Sequence edits to a minibinder against YtxJ

The target is the bacillithiol system redox-active protein YtxJ from Bacteroidota, possibly a single domain of the full protein. Its site spans a stretch of strand, the adjoining loops and the C-terminal helix, and mixes acidic with hydrophobic side chains.

Target sequence: MKDWTSLNQISQIDDIKAVQGYSLIFKHSTRCSISMMAKRTFERYWDVIPDRVSLYFLDLINHRDISAYIAETFHVHHESPQILLIKDGECILDASHGDISADEVAEVINA

Starting binder, 65 residues: MSEEEIEREAERLLERLERARDPREFAALSSIMRRLLKRSKGKGVPRFQRYFWKIVRAFRRRAAQ

This is the structural model for those sequences.
Amino acid sequence: MKDWTSLNQISQIDDIKAVQGYSLIFKHSTRCSISMMAKRTFERYWDVIPDRVSLYFLDLINHRDISAYIAETFHVHHESPQILLIKDGECILDASHGDISADEVAEVINA
Amino acid sequence: MSEEEIEREAERLLERLERARDPREFAALSSIMRRLLKRSKGKGVPRFQRYFWKIVRAFRRRAAQ
Repeated sequence: MKDWTSLNQISQIDDIKAVQGYSLIFKHSTRCSISMMAKRTFERYWDVIPDRVSLYFLDLINHRDISAYIAETFHVHHESPQILLIKDGECILDASHGDISADEVAEVINA
Repeated sequence: MSEEEIEREAERLLERLERARDPREFAALSSIMRRLLKRSKGKGVPRFQRYFWKIVRAFRRRAAQ
């Protein structure tokens, strides 16, 4: 069963950068119904993503510092909502708003 | 291939992919790009990989209209 790990400390980003393997970061703003629907839609179809992928959720309202650090660490301009797929410490896929797709994440991993 | 040659080839393929409108041409170029990225074994710049998937996404969106 898939579940989110909440990002609430900067050091978690350093850990993700150091890990061998896949991590997915979902940046979400609770102020926007469109962002809420993007998250639900992603969750509805996420069984296609291999279980070996670590899943992280960031609440942008409460963690602007972590969001900025992610953008700096992985060299990906911040957007909201946004996903980043990290492999061996490097971002290999990013998607925002209506482009966010669990199927695309799975396709990139299997490529 | 040297890293410089990989980067030059990746840039050329991305430019052609952006311009391609024929599905067969797009598929052929995509296949070449995927092999190039695999051959680099993570030595390719991650921005080329991210950009490739953005082009694929845009092409698919056009095809769905």

All structures are computed, and each change in binding is a model's prediction about the interface, not a measurement. Each candidate is built from and compared with the best design so far, called the reference. Edits always refer to binder residues.

The starting binder presents mainly its third helix. Binder R50 lies across target V76 and C91 through D94, while binder W53 rests against target L93, E107, V108 and A111. Basic binder side chains form salt bridges with target D94, D99, E104 and E107.

1. With K54R/R57K, predicted binding goes down sharply, and the model finds no reliable placement for the binder. In the reference, helix 3 residue K54 pairs with target D94, while R57 bridges target D99 and E104 and hydrogen-bonds to the D94 backbone. Both edits keep the positive charge, so reach and hydrogen-bond geometry probably matter at one or both positions. The starting design stays the reference.

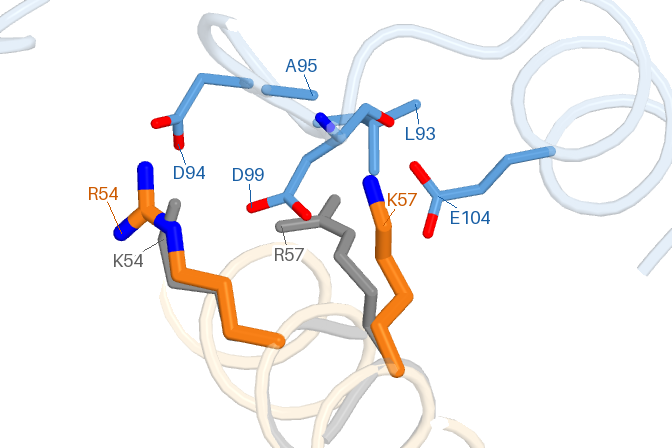
K54R/R57K overlaid on the reference pose near target D94, D99 and E104, with old side chains gray, new ones orange and target residues blue. The close-ups each come from a single predicted structure, whose polar contacts are dashed; the discussion ignores those that don't recur across predictions.

2. The R34M/R60T/R61K change greatly hurts predicted binding, leaving the docking uncertain. R34 in helix 2 and R60 in helix 3 both form salt bridges with target E107, and R61 forms one with target D99. Neither methionine nor threonine can pair with an acid, so E107 would be left without its charged partners, a plausible cause. The edits are dropped.

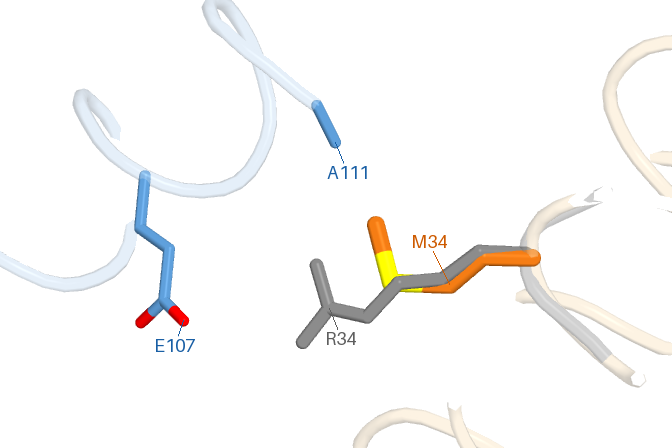
R34M overlaid on the reference pose, with target E107 and A111.

3. When R50E/R57F is applied, contact with the target should weaken severely; no credible complex emerges. R50 normally lies along the target strand, hydrogen-bonding to the C91 backbone and pairing with D94. Glutamate would put a negative charge beside that acid, and phenylalanine at 57 could not bridge target D99 and E104. Either may suffice, and the reference is unchanged.

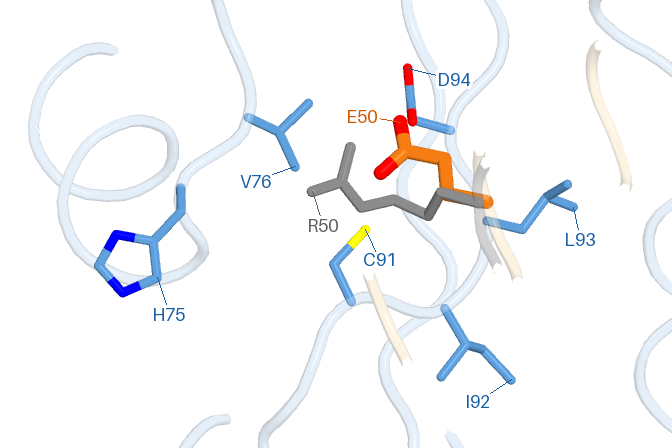
R50E overlaid on the reference pose, with target V76 and C91 through D94.

4. With S30Y/S31A, modelled binding goes up. Neither helix 2 serine holds a persistent target contact, but the longer Y30 hydrogen-bonds to target E107, while A31 makes no contact. Binder R34 also gains a hydrogen bond to the E107 backbone and rests against target A111. The tyrosine's reach is the likelier explanation, though it is not tested alone. This candidate becomes the reference.

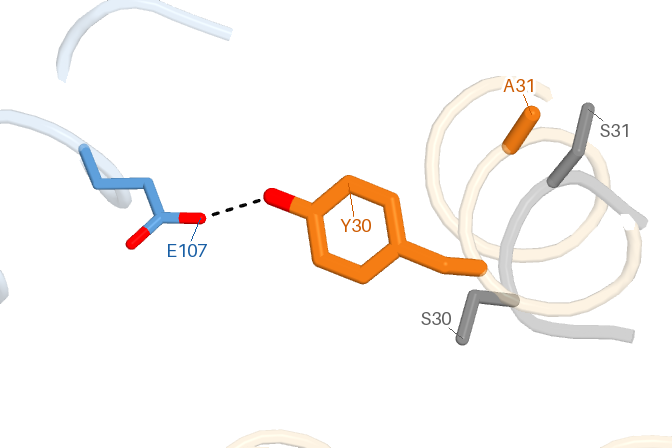
S30Y/S31A, with target E107.

5. The Y30L/Q49V/R50A change is predicted to hurt binding badly, and the binder has no dependable position. Leucine lacks the hydroxyl that Y30 offers target E107. Valine places a β-branched residue, less comfortable in a helix, where Q49 meets target I92. Alanine removes both the charge and the long stem of R50, perhaps the greatest loss. Candidate 4 remains the reference.

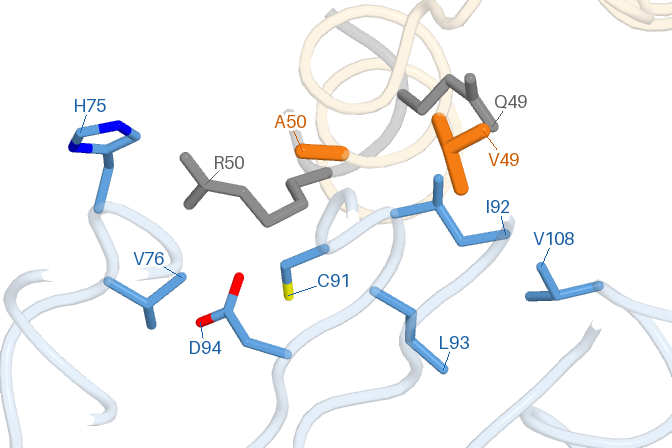
Q49V and R50A overlaid on the reference pose, with target V76, I92, L93 and D94.

6. Under R34M/R50F, the interface is expected to weaken greatly, with no trustworthy docking. Methionine cannot reproduce the hydrogen bond from R34 to the target E107 backbone. Phenylalanine could in principle cover target V76 and L93, but cannot pair with D94 as R50 does. Hydrophobic bulk may therefore be insufficient at 50, although the accompanying edit clouds that inference. Neither is kept.

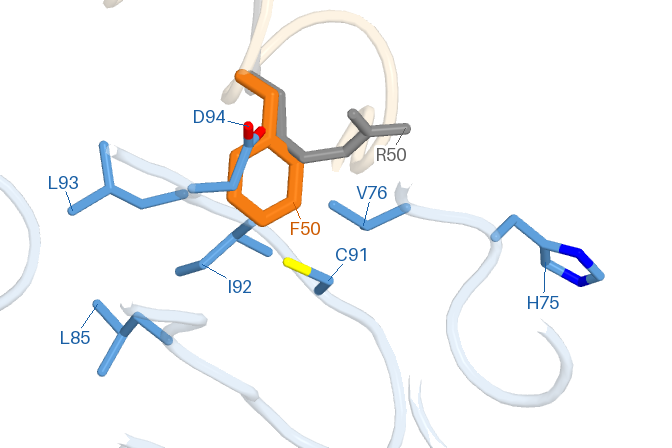
R50F overlaid on the reference pose, with target V76, C91, I92, L93 and D94.

7. With R34M/R61H, predicted binding falls steeply and the binding mode is unresolved. R34 again gives up its hydrogen bond to the target E107 backbone. At 61, histidine is shorter than arginine and mostly uncharged at neutral pH, making it a poor salt-bridge partner for target D99. The two effects cannot be separated, and the reference stands.

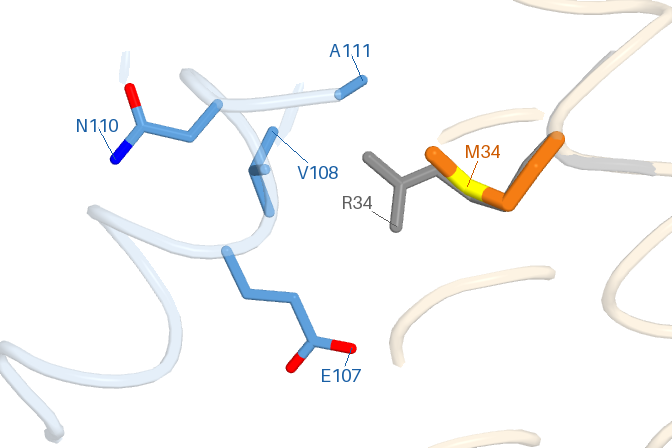
R34M overlaid on the reference pose, with target E107, V108, N110 and A111.

8. The G42R/R57L change does heavy harm to computed binding, and no convincing complex forms. G42 sits in a binder loop, without a lasting target contact. R57 hydrogen-bonds to the target D94 backbone, lies against D99 and pairs with E104. Leucine would bring a nonpolar group into this acidic patch, the more direct explanation, though arginine might also disturb the loop. Both edits are discarded.

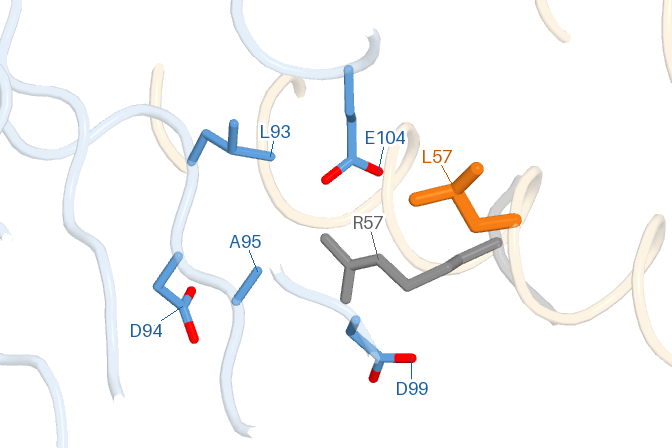
R57L overlaid on the reference pose, with target D94, D99 and E104.

9. When A10M/A63L is applied, the modelled interaction should strengthen. Position 10 in helix 1 and position 63 near the end of helix 3 make no regular target contact before or after. Elsewhere, binder K38 now touches target A111, and R50 regains its hydrogen bond to the target C91 backbone. Any effect of the larger side chains appears indirect. This candidate is the new reference.

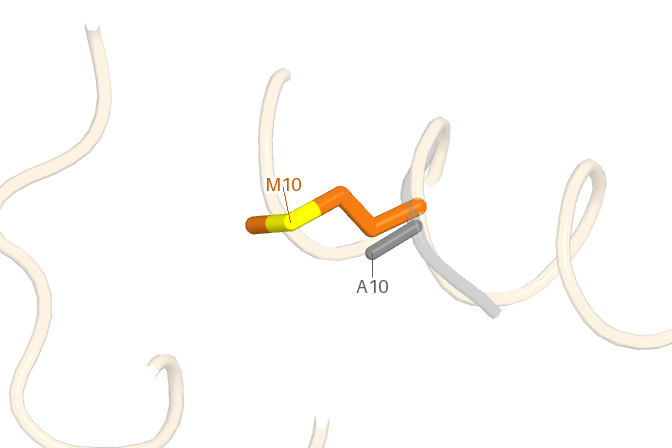
A10M, with no target residue close enough to be drawn.

10. With R34A/P46E/R50H/R57H, expected binding drops far below the reference, and the placement is unreliable. Alanine forfeits the hydrogen bonds from R34 to the target E107 and V108 backbones. Glutamate replaces P46 next to target E90, inviting repulsion. The histidines lack the reach and steady charge with which R50 and R57 engage target D94, D99 and E104. No single edit can be blamed, and none is retained.

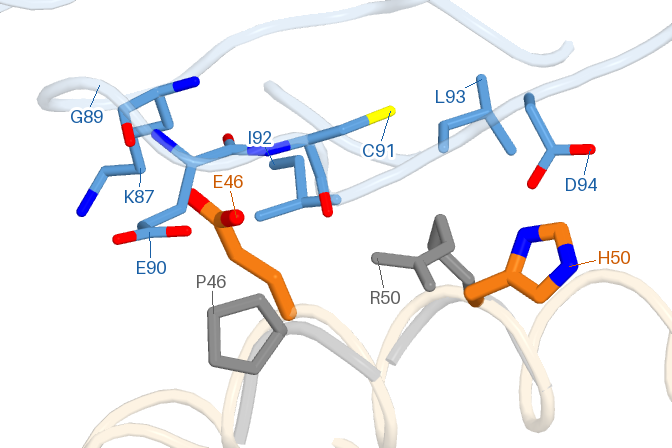
P46E and R50H overlaid on the reference pose, with target E90 through D94.

11. The V45T/Q49A/A58R/R61K change helps predicted binding. All of these positions lie in helix 3. A49 still contacts target I92, so a methyl group seems sufficient there, and K61 preserves the salt bridge with target D99. Positions 45 and 58 stay out of steady contact. Binder R34 gains a hydrogen bond to the target N110 backbone and loses its packing against A111.

These contacts do not single out a cause, but they suggest that R61K alone does not explain candidate 2. The edits are carried forward as the reference.

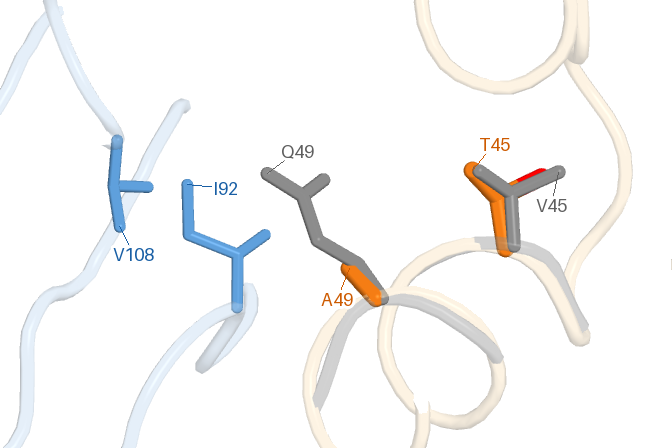
V45T and Q49A, with target I92 and V108.

12. When R50H/W53R/K54D is applied, contact with the target should weaken drastically; the model cannot settle on a complex. W53 covers target L93 and V108 beside E107, a largely nonpolar patch ill suited to arginine. R50 and K54 both pair with target D94, which would instead face a mostly neutral histidine and a repelling aspartate. Candidate 11 stays the reference.

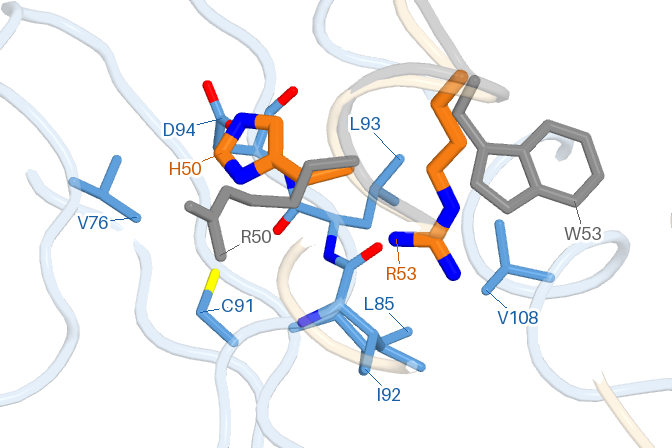
R50H and W53R overlaid on the reference pose, with target V76, L93, D94 and V108.

13. With A49Y/R50E, computed binding goes down by a wide margin and the docking is in doubt. Tyrosine may crowd target I92, against which A49 sits. Glutamate again reverses the charge that R50 presents to target D94, and cannot donate its hydrogen bond to the C91 backbone. The reference is kept.

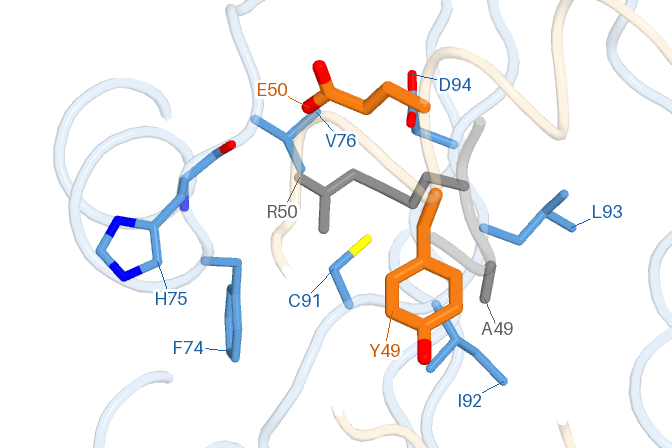
A49Y/R50E overlaid on the reference pose, with target V76, C91, I92 and D94.

14. The R34I/G42S/F48L change improves predicted binding. I34 gives up the arginine's hydrogen bonds to the target E107, V108 and N110 backbones and makes a nonpolar contact with A111. Positions 42 in the loop and 48 in helix 3 have no sustained target contact either way. Binder R50 adds a hydrogen bond to the target H75 backbone, and W53 again reaches A111.

Arginine is thus dispensable at 34 in this background, and the losses in candidates carrying R34M or R34A may stem from their other edits. This candidate becomes the reference.

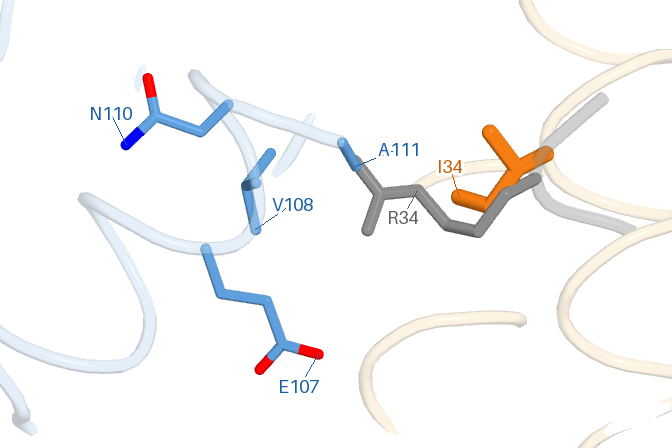
R34I, with target E107, V108, N110 and A111.

15. When R16K/R24V/G44N/Y51E is applied, the predicted interaction should weaken. These positions, spread across the three helices, lack stable target contacts before and after, so contacts do not explain the result. A less positive binder facing an acidic site, or altered packing within the binder, could contribute. The edits are not adopted.

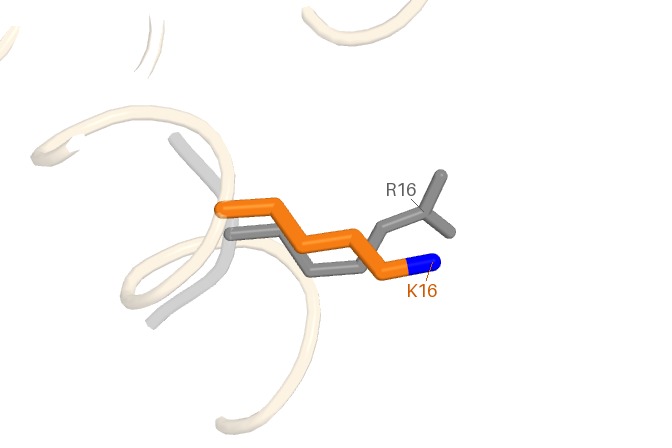
R16K, with no target residue near enough to be shown.

16. With P46H/R60H, modelled binding falls sharply, leaving no well-defined complex. The compact P46, near the start of helix 3, rests against target E90, where histidine may fit less well. At 60, histidine is probably too short and too weakly charged to maintain the salt bridge with target E107. Candidate 14 remains the reference.

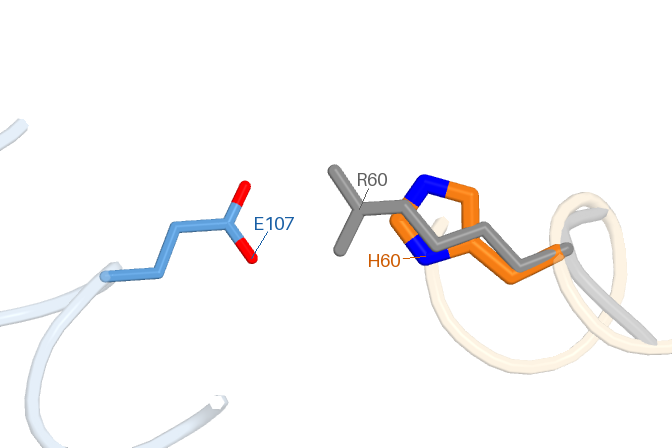
R60H overlaid on the reference pose, with target E107.

17. The W53R/K61I change is expected to hurt binding severely, and the binder's position becomes uncertain. Arginine replaces the broad ring that covers target L93, V108 and A111, while isoleucine cannot pair with target D99 as K61 does. Charge moves onto a nonpolar patch and away from an acidic one, and both shifts may be costly. Neither edit is kept.

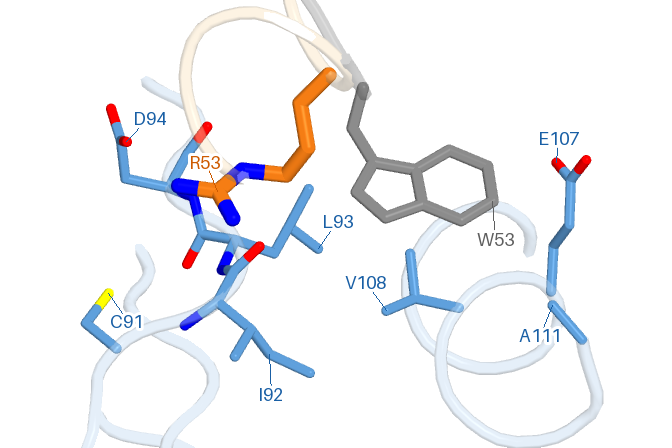
W53R overlaid on the reference pose, with target L93, E107, V108 and A111.

18. When A49L/R60M is applied, predicted contact should weaken greatly, with no reliable docking. Leucine adds bulk against target I92. Methionine is long like R60 but lacks the charge to pair with target E107. The result resembles those with threonine and histidine at 60, suggesting a need for that salt bridge, though none of these edits is isolated. The reference is unchanged.

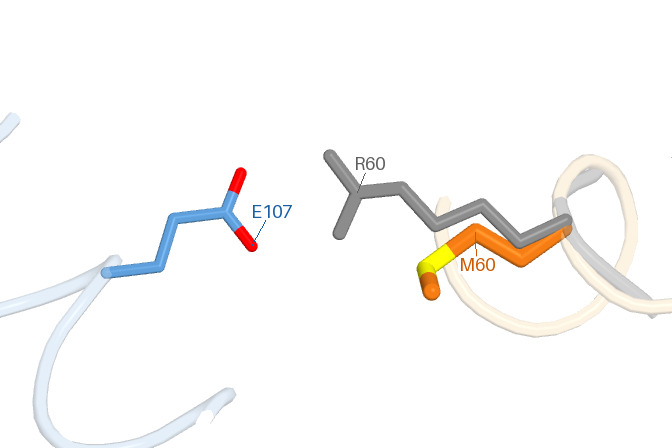
R60M overlaid on the reference pose, with target E107.

The best design overall is candidate 14, which combines the edits of candidates 4, 9, 11 and 14. Its predicted binding is far better than that of the starting design, and its interface is modelled with confidence.

Final binder: MSEEEIEREMERLLERLERARDPREFAALYAIMIRLLKRSKSKGTPRLARYFWKIVRRFRKRLAQ

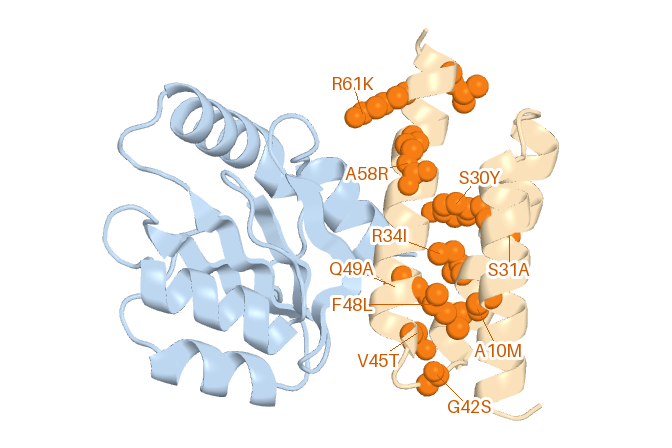
The final complex, with the target pale blue, the binder pale orange and side chains that differ from the start as orange spheres.

For this target, the predictions favor a helix with an aromatic center surrounded by positive charges. Binder W53 covers target L93, V108 and A111. R50 combines packing along the target strand with hydrogen bonds to the H75 and C91 backbones and a salt bridge to D94. K54 also serves target D94, R57 spans D99 and E104, and R60 pairs with E107, while either lysine or arginine at 61 reaches D99.

At the margins, the favored design has compact P46 and A49 against target E90 and I92. From helix 2, Y30 hydrogen-bonds to target E107, I34 supplies a nonpolar contact with A111, and K38 hydrogen-bonds to the A111 backbone.

The predictions argue against neutral or acidic replacements for the basic residues on the binding face of helix 3, against arginine at 53, and against exchanging lysine and arginine at 54 and 57. Larger hydrophobic side chains at 49 are also suspect. Because every candidate carries several edits, these preferences are inferred from combinations and remain tentative for any single position.